# Nanobody mutations against an Agathobaculum desmolans SH3 domain-containing protein

The target is an SH3 domain-containing protein from Agathobaculum desmolans: MIQHYYPPAPPLTATVDTDGGAVPLRRTPDISAPVTAHAADGEALTVLNRSAGWLHVCSCGRDGYIPTDFIVLNY

The starting nanobody, numbered sequentially along the chain: QVQLVESGGGLVQAEGSLRLSCLVSGDLFSISRLGWYRQAPGKQREFVARIDSFGTIAYADSVRGRFTISKDNSKKTLYLQMGSLQPEDTAVYYCRLVYLRAYWGQGTQVTVSS

Modelled complex:
């Protein structure tokens, strides 16, 4: 059963979860899009928004899209 | 609730083979990064193999060429075919699923005797 109580807003941050490598941040939410930056395993990211299978994130003045399967939301 | 259940572990002679399975409940299987990890006694957990939601596969150097990861979306099952097993492969093997959270199975013991 789905719980009806939710705390205010979900976490605004996420942690990069890879197996020791970097993951590209892309200009658009597309696997073929140009890479604009890289995020390291364990790096904390600010979540800007979510787009079907991707998160728009930023860190250290960089922003881009990362697949949801390479991040874990911080609670 | 997502649950991961590993099976297929056991005792095997060196140079032998095993196939591990991980059955995933729920609807996250096809959209998630899936992987195998292992932990030998007294050592930290280490990455073995993964397959992401795009189908991209990666292996740890120590298992490349000997182990094969695959999945069957219709059965919601992740596999690890382990060949040419050696005593150093002895560990508890864990299935992991990542989709906004990390989910772990209970682990299955693999013991390789000389």
């Amino acid at each position: 059963m789905i719980q009806h109580y939710y705390p205010p807003a979900p976490p605004l941050t996420a942690t990069v979860d890879t197996d020791g490598g970097a993951v590209p941040l892309r200009r658009t939410p597309d696997i073929s899009a140009p890479v604009t930056a890289h995020a390291a395993d364990g790096e904390a990211l600010t979540v800007l928004n979510r787009s079907a299978g991707w998160l728009h994130v930023c860190s250290c003045g960089r922003d881009g899209y990362i697949p949801t399967d390479f991040i874990v939301l911080n609670y | 609730q997502v649950q991961l259940v590993e099976s297929g572990g056991g005792l095997v002679q060196a140079e032998g083979s095993l196939r591990l399975s991980c059955l995933v409940s729920g609807d996250l299987f096809s959209i998630s990064r899936l992987g195998w990890y292992r932990q030998a006694p007294g050592k930290q957990r280490e990455f073995v193999a993964r397959i992401d939601s795009f189908g991209t596969i990666a292996y740890a150097d120590s298992v490349r060429g000997r182990f094969t990861i695959s999945k069957d979306n219709s059965k919601k099952t992740l596999y690890l075919q382990m060949g040419s097993l050696q005593p150093e492969d002895t560990a508890v093997y864990y299935c992991r699923l990542v989709y906004l959270r990390a989910y772990w199975g209970q682990g299955t013991q693999v013991t390789v005797s000389s």

Nothing here has been measured: all structures and effects on binding are computed predictions.

## A102P

The first mutant puts proline in place of A102, a residue in the binder's CDR3 that only grazes target V72. Predicted binding is weaker, and the starting design remains the running best.

The mutant cannot be placed on the target with confidence, so its contacts are unknown. Proline restricts the backbone and removes an amide hydrogen, either of which could disturb the end of CDR3.

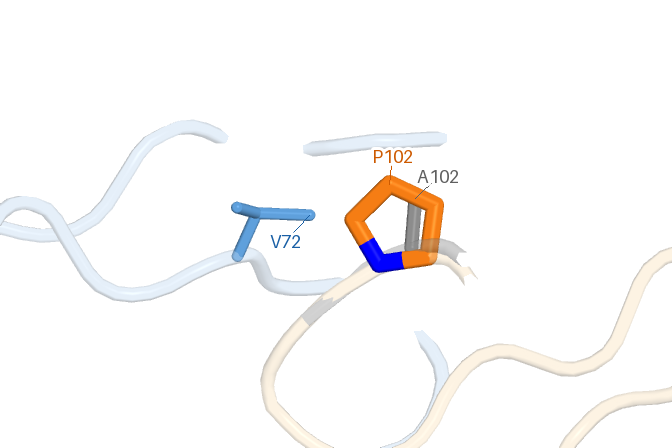
A102P beside target V72, with the old side chain in gray, the new one in orange and the target in blue. Only one of the repeated predictions is pictured each time, with dashes for its possible hydrogen bonds; a bond that most other predictions lack is treated as absent in the text.

## V98Y

V98, also in CDR3, lightly touches target D17, D69, I71 and V72. With tyrosine here, the design comes out far behind in the prediction, and valine stays.

No reliable bound arrangement emerges. A position bordered by so many target residues probably lacks room for an aromatic ring: light contact need not mean there is a cavity to fill.

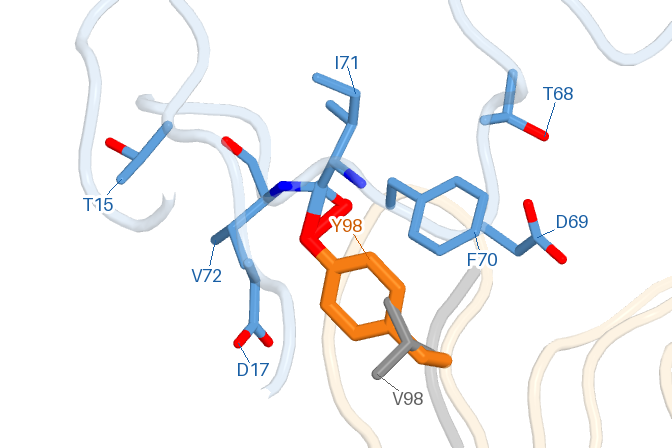
V98Y among target T15, D17 and T68 through V72.

## L100F

CDR3 residue L100 rests against target T68 and L73, and its backbone hydrogen-bonds to that of L73. Changing it to phenylalanine is predicted to be harmful, so the running best is unchanged.

The modelled complex is too uncertain to show new contacts. Both side chains are hydrophobic, which suggests that the trouble is the size or rigidity of the ring where the two backbones meet.

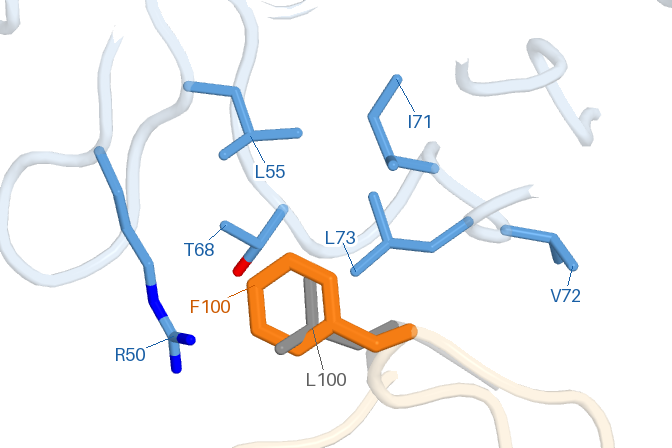
L100F with target R50, L55, T68 and I71 through L73.

## S32A

This mutation removes the hydroxyl from S32, a CDR1 residue in marginal contact with target D69. Predicted binding is stronger, and the mutant becomes the running best.

A32 has just as little contact with D69, and the differences appear elsewhere. Binder Y99 now lies against target T68, and binder D52 is no longer close to the like charge of target D69. A small shift that eases this repulsion may account for the gain.

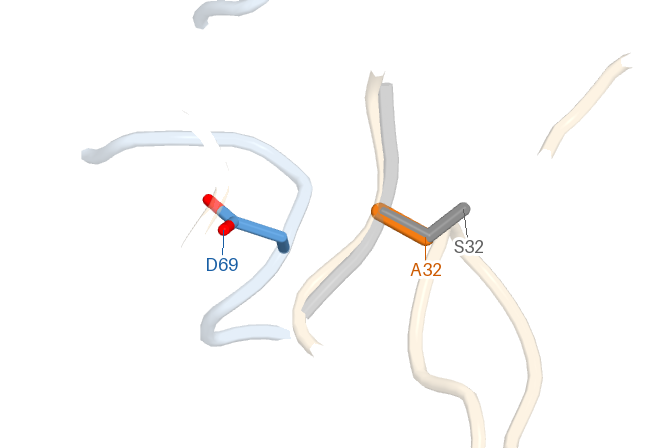
S32A next to target D69.

## R33Y+F54E

This mutant combines tyrosine at CDR1 position 33 with glutamate at CDR2 position 54. In the running best, R33 forms salt bridges with target D17 and D19, hydrogen-bonds to the backbone of D17 and D69, and lies against D69 and F70. Binder F54 sits on target I31, W54 and P67. Predicted binding is much weaker, and neither mutation is kept.

The prediction settles on no dependable complex. The pair removes a positive charge from an acidic site and brings a negative one to a hydrophobic patch. Both look unfavorable, but this mutant cannot separate their effects.

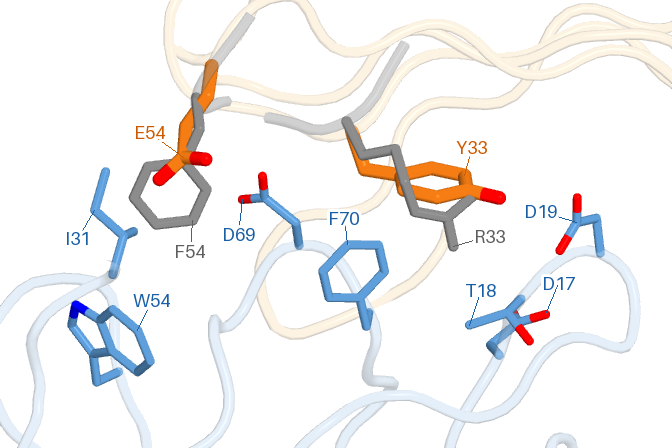
R33Y+F54E with target D17, D19, I31, W54, D69 and F70.

## Y99L

Leucine replaces Y99, which leans on target T68 from CDR3. The mutation is predicted to be harmless but no improvement, so the running best keeps tyrosine.

L99 contacts target T68 and D69, and binder L100 gains a backbone hydrogen bond to target I71. The aromatic ring appears dispensable, and additional contacts do not necessarily make a better design.

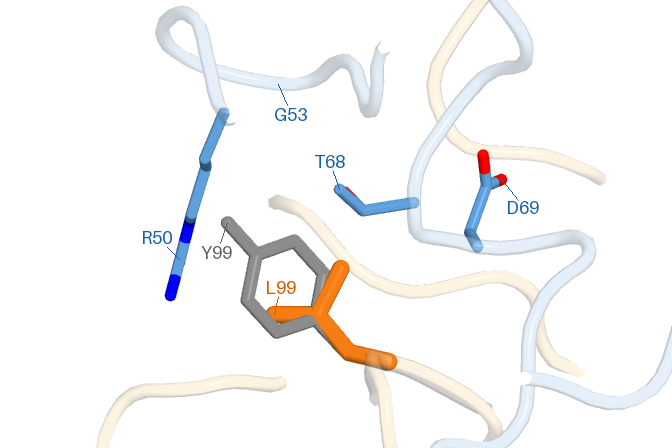
Y99L with target R50, G53, T68 and D69.

## R33V

Valine takes the place of binder R33, which bridges target D17 and D19 and touches D69 and F70. The mutant falls far behind in the prediction and is dropped.

Its position on the target is uncertain. A short, nonpolar side chain can supply neither arginine's salt bridges nor its side-chain hydrogen bonds, which is the likely cause.

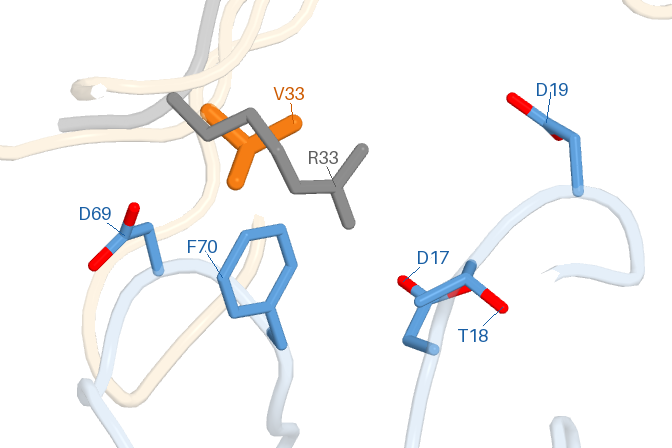
R33V with target D17, T18, D19, D69 and F70.

## R33I+Y99I

Isoleucine replaces both binder R33, the partner of target D17, D19, D69 and F70, and binder Y99, which touches target T68. Together the mutations are predicted to be very harmful, and the running best still carries only S32A.

There is no trustworthy structure from which to read contacts. Since position 99 tolerates leucine and R33V alone fares badly, losing the arginine is the likelier cause, although Y99I is not tested alone.

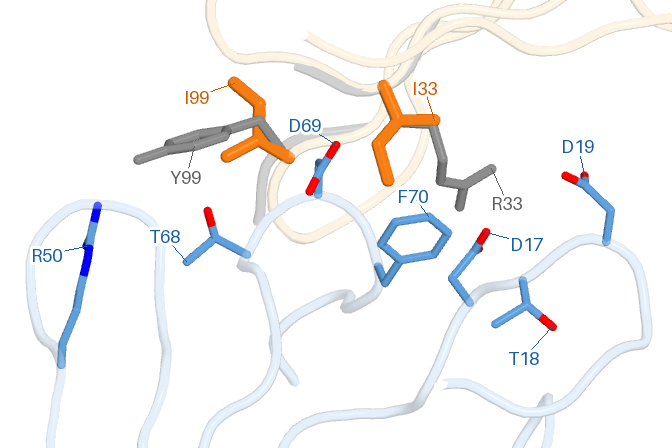
R33I+Y99I laid onto the earlier design's pose, with target D17, D19, R50, T68, D69 and F70.

## R33Y

Here tyrosine alone replaces binder R33 at its site between target D17, D19, D69 and F70. Predicted binding is far weaker, so arginine stays.

The binding mode is again unresolved. Tyrosine is large and can donate a hydrogen bond, but that apparently cannot stand in for a flexible, positively charged side chain. R33Y is thus enough to produce a large loss like that of R33Y+F54E, leaving the effect of F54E unknown.

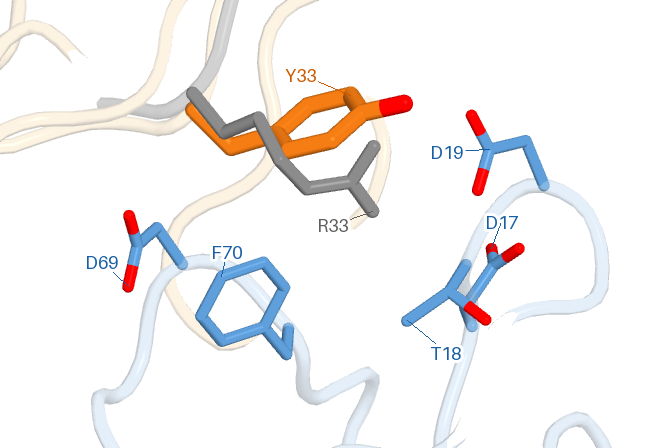
R33Y with target D17, T18, D19, D69 and F70.

## A58Y

A58 in CDR2 has no lasting contact with the target, and this mutant enlarges it to tyrosine. It comes out behind in the prediction and is not carried forward.

Y58 makes no consistent contact either, so the interface does not explain the loss. An indirect effect on neighboring binder residues is possible.

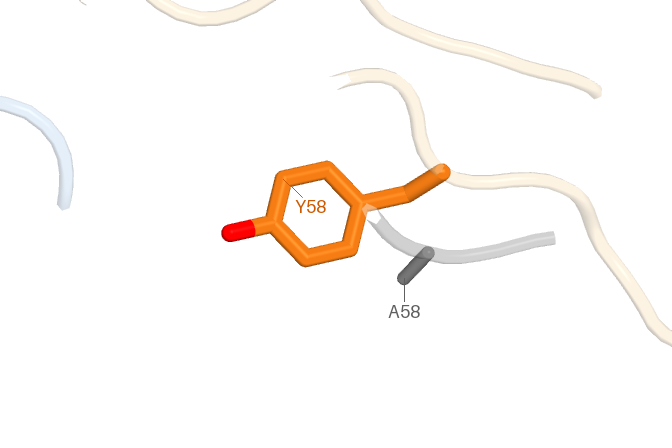
A58Y, with no target residue near enough to be drawn.

## S53H

S53 in CDR2 hydrogen-bonds to target D69 through both its backbone and its side chain. Histidine at this position weakens predicted binding, and serine is retained.

H53 makes both kinds of hydrogen bond and also presses against D69, so no lost contact accounts for the result. The small hydroxyl may simply meet the aspartate with better geometry than the bulkier ring.

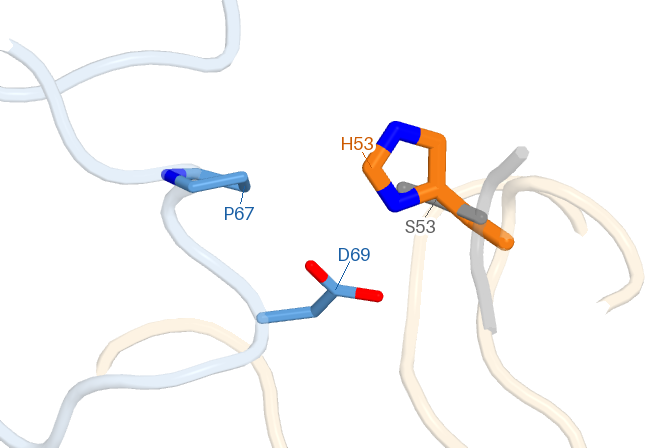
S53H with target P67 and D69.

## L34V+R101N

Valine replaces CDR1 residue L34, which has no persistent target contact, and asparagine replaces CDR3 residue R101, which now only brushes target V72 and Y75. The pair comes out ahead in the prediction and joins S32A in the running best.

V34 still makes no regular contact, and N101 brushes the same residues as before, so the contacts offer no explanation. Position 34 might adjust the packing beneath binder R33, but this mutant cannot assign the gain to either mutation.

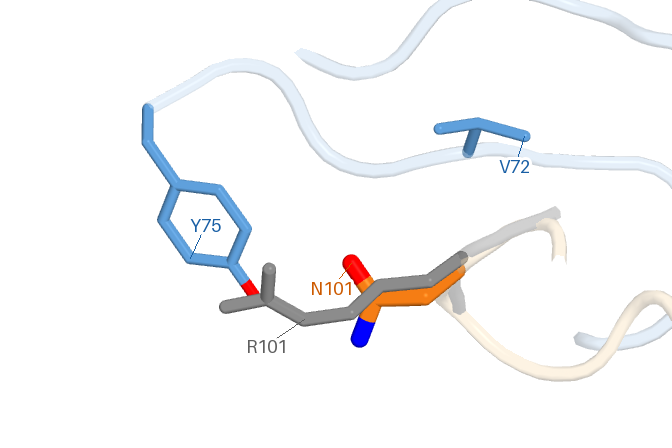
R101N with target V72 and Y75.

## L100G

Glycine removes the side chain of binder L100, which in the running best lies against target T68 and L73 and shares backbone hydrogen bonds with both. Predicted binding is much stronger, making this the new running best.

G100 keeps those backbone bonds and adds one to target I71, while binder S53 and Y99 settle against target D69. Glycine's small size and flexibility probably let CDR3 fit more closely along the target strand, consistent with the loss on going to phenylalanine. The I71 bond is unlikely to be the whole reason, because it also appears with Y99L without a gain.

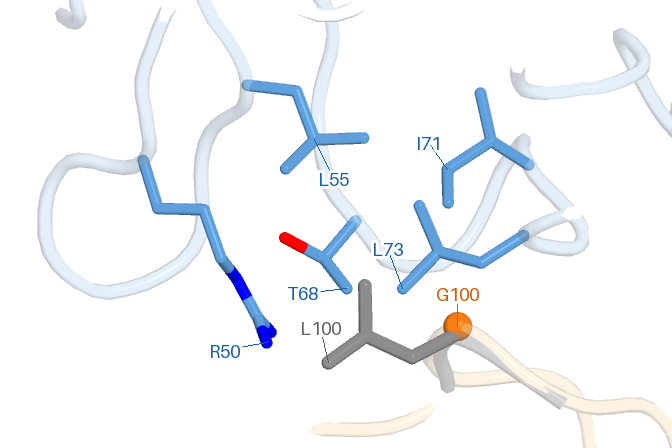
L100G with target R50, L55, T68, I71 and L73.

## N101R

This mutation restores the original arginine at binder position 101, where asparagine now skims target I71 and V72. Predicted binding is about the same, and the running best keeps N101.

R101 touches the same residues just as lightly, so this side chain seems to matter little. That hints that L34V drove the earlier paired gain, though the comparison is indirect now that glycine sits next door.

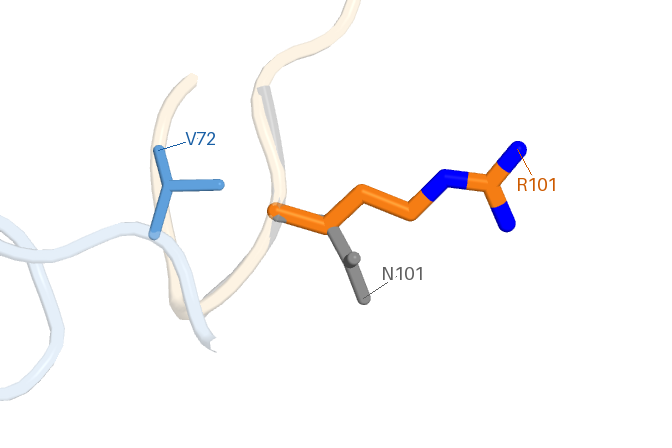
N101R beside target V72.

## R33M

Methionine, long but uncharged, replaces binder R33, which still forms salt bridges with target D17 and D19, bonds to the backbone of D17 and D69, and rests on D69 and F70. The mutation is predicted to be very harmful and is not kept.

M33 preserves the packing against D69 and F70 but none of the salt bridges or hydrogen bonds. Binder S53 and V98 also lose their packing against target D69. This is the clearest sign that position 33 depends on arginine's charged, hydrogen-bonding tip, which every replacement tried lacks.

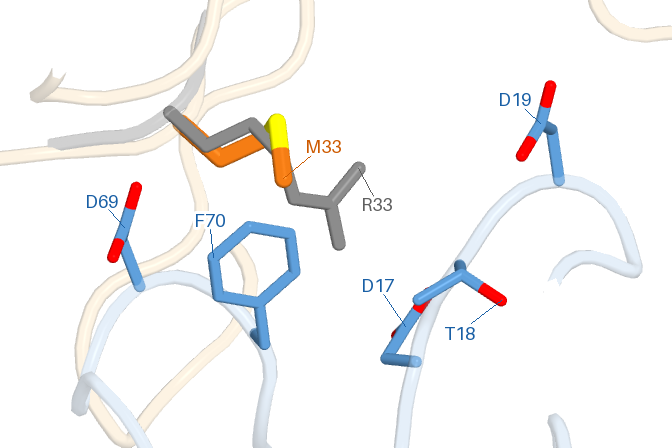
R33M with target D17, T18, D19, D69 and F70.

## G100D+N101D

Aspartate replaces both binder G100, whose backbone pairs with target T68, I71 and L73, and binder N101, which grazes target I71 and V72. The mutant comes out far behind in the prediction, and the running best stands.

D100 gains a salt bridge to target R50 and lies against T68 and L73, but its backbone bond to I71 is gone. Binder Y37 also loses its packing against target D19. A side chain at position 100 may undo the close fit, and added negative charge may be unwelcome near an acidic site. The two mutations cannot be told apart here.

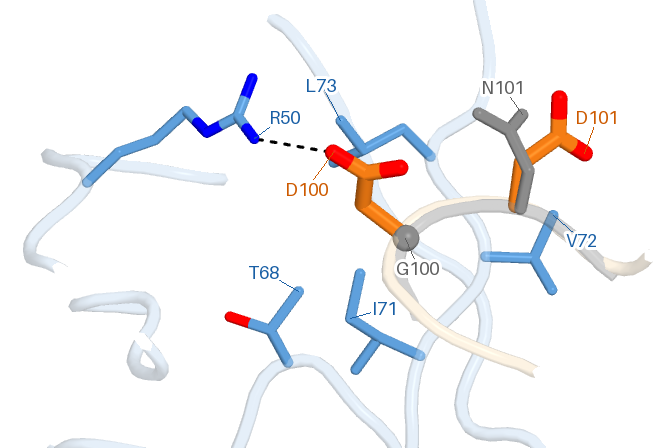
G100D+N101D with target R50, T68, I71, V72 and L73.

## S32A+L34V+L100G+R101N

The best design overall carries these four mutations. Its complex is modelled with confidence, and its predicted binding is much stronger than that of the starting nanobody.

Its sequence: QVQLVESGGGLVQAEGSLRLSCLVSGDLFSIARVGWYRQAPGKQREFVARIDSFGTIAYADSVRGRFTISKDNSKKTLYLQMGSLQPEDTAVYYCRLVYGNAYWGQGTQVTVSS

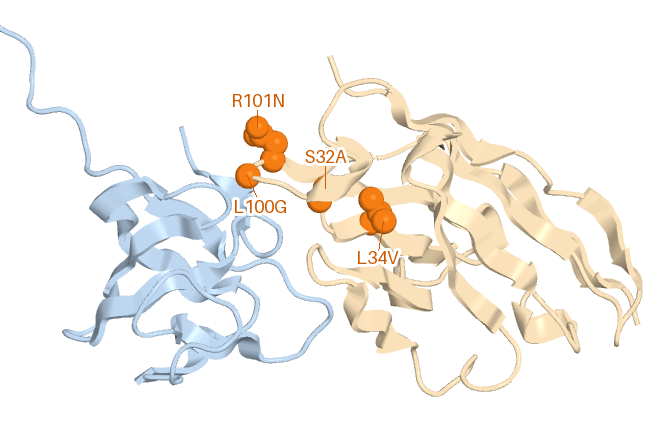
The whole final complex, with the target in pale blue, the binder in pale orange and the side chains that differ from the start as orange spheres.

## What this target wants from a binder

The predictions favor positive charge facing the target's acidic loop at D17 and D19. Binder R33 reaches both aspartates and also bonds to the target backbone, and neither aliphatic nor aromatic replacements make up for it. In the final model, binder R96 pairs with target D17 and binder R50 with target D19, which also contacts framework residues Y37 and F47. Binder F54 covers the hydrophobic patch of target I31, W54 and P67. These supporting roles rest on modelled contacts, since none of those residues is mutated alone.

Around target D69 and the strand from I71 to L73, the predictions favor small binder residues: alanine at 32, serine at 53, valine at 98 and especially glycine at 100, where the backbone makes the hydrogen bonds. Position 99 accepts tyrosine or leucine, and 101 accepts asparagine or arginine. Valine at 34 may help indirectly.

The predictions argue against replacing binder R33, adding rings at 53, 58, 98 or 100, putting proline at 102, or placing aspartates at 100 and 101 together.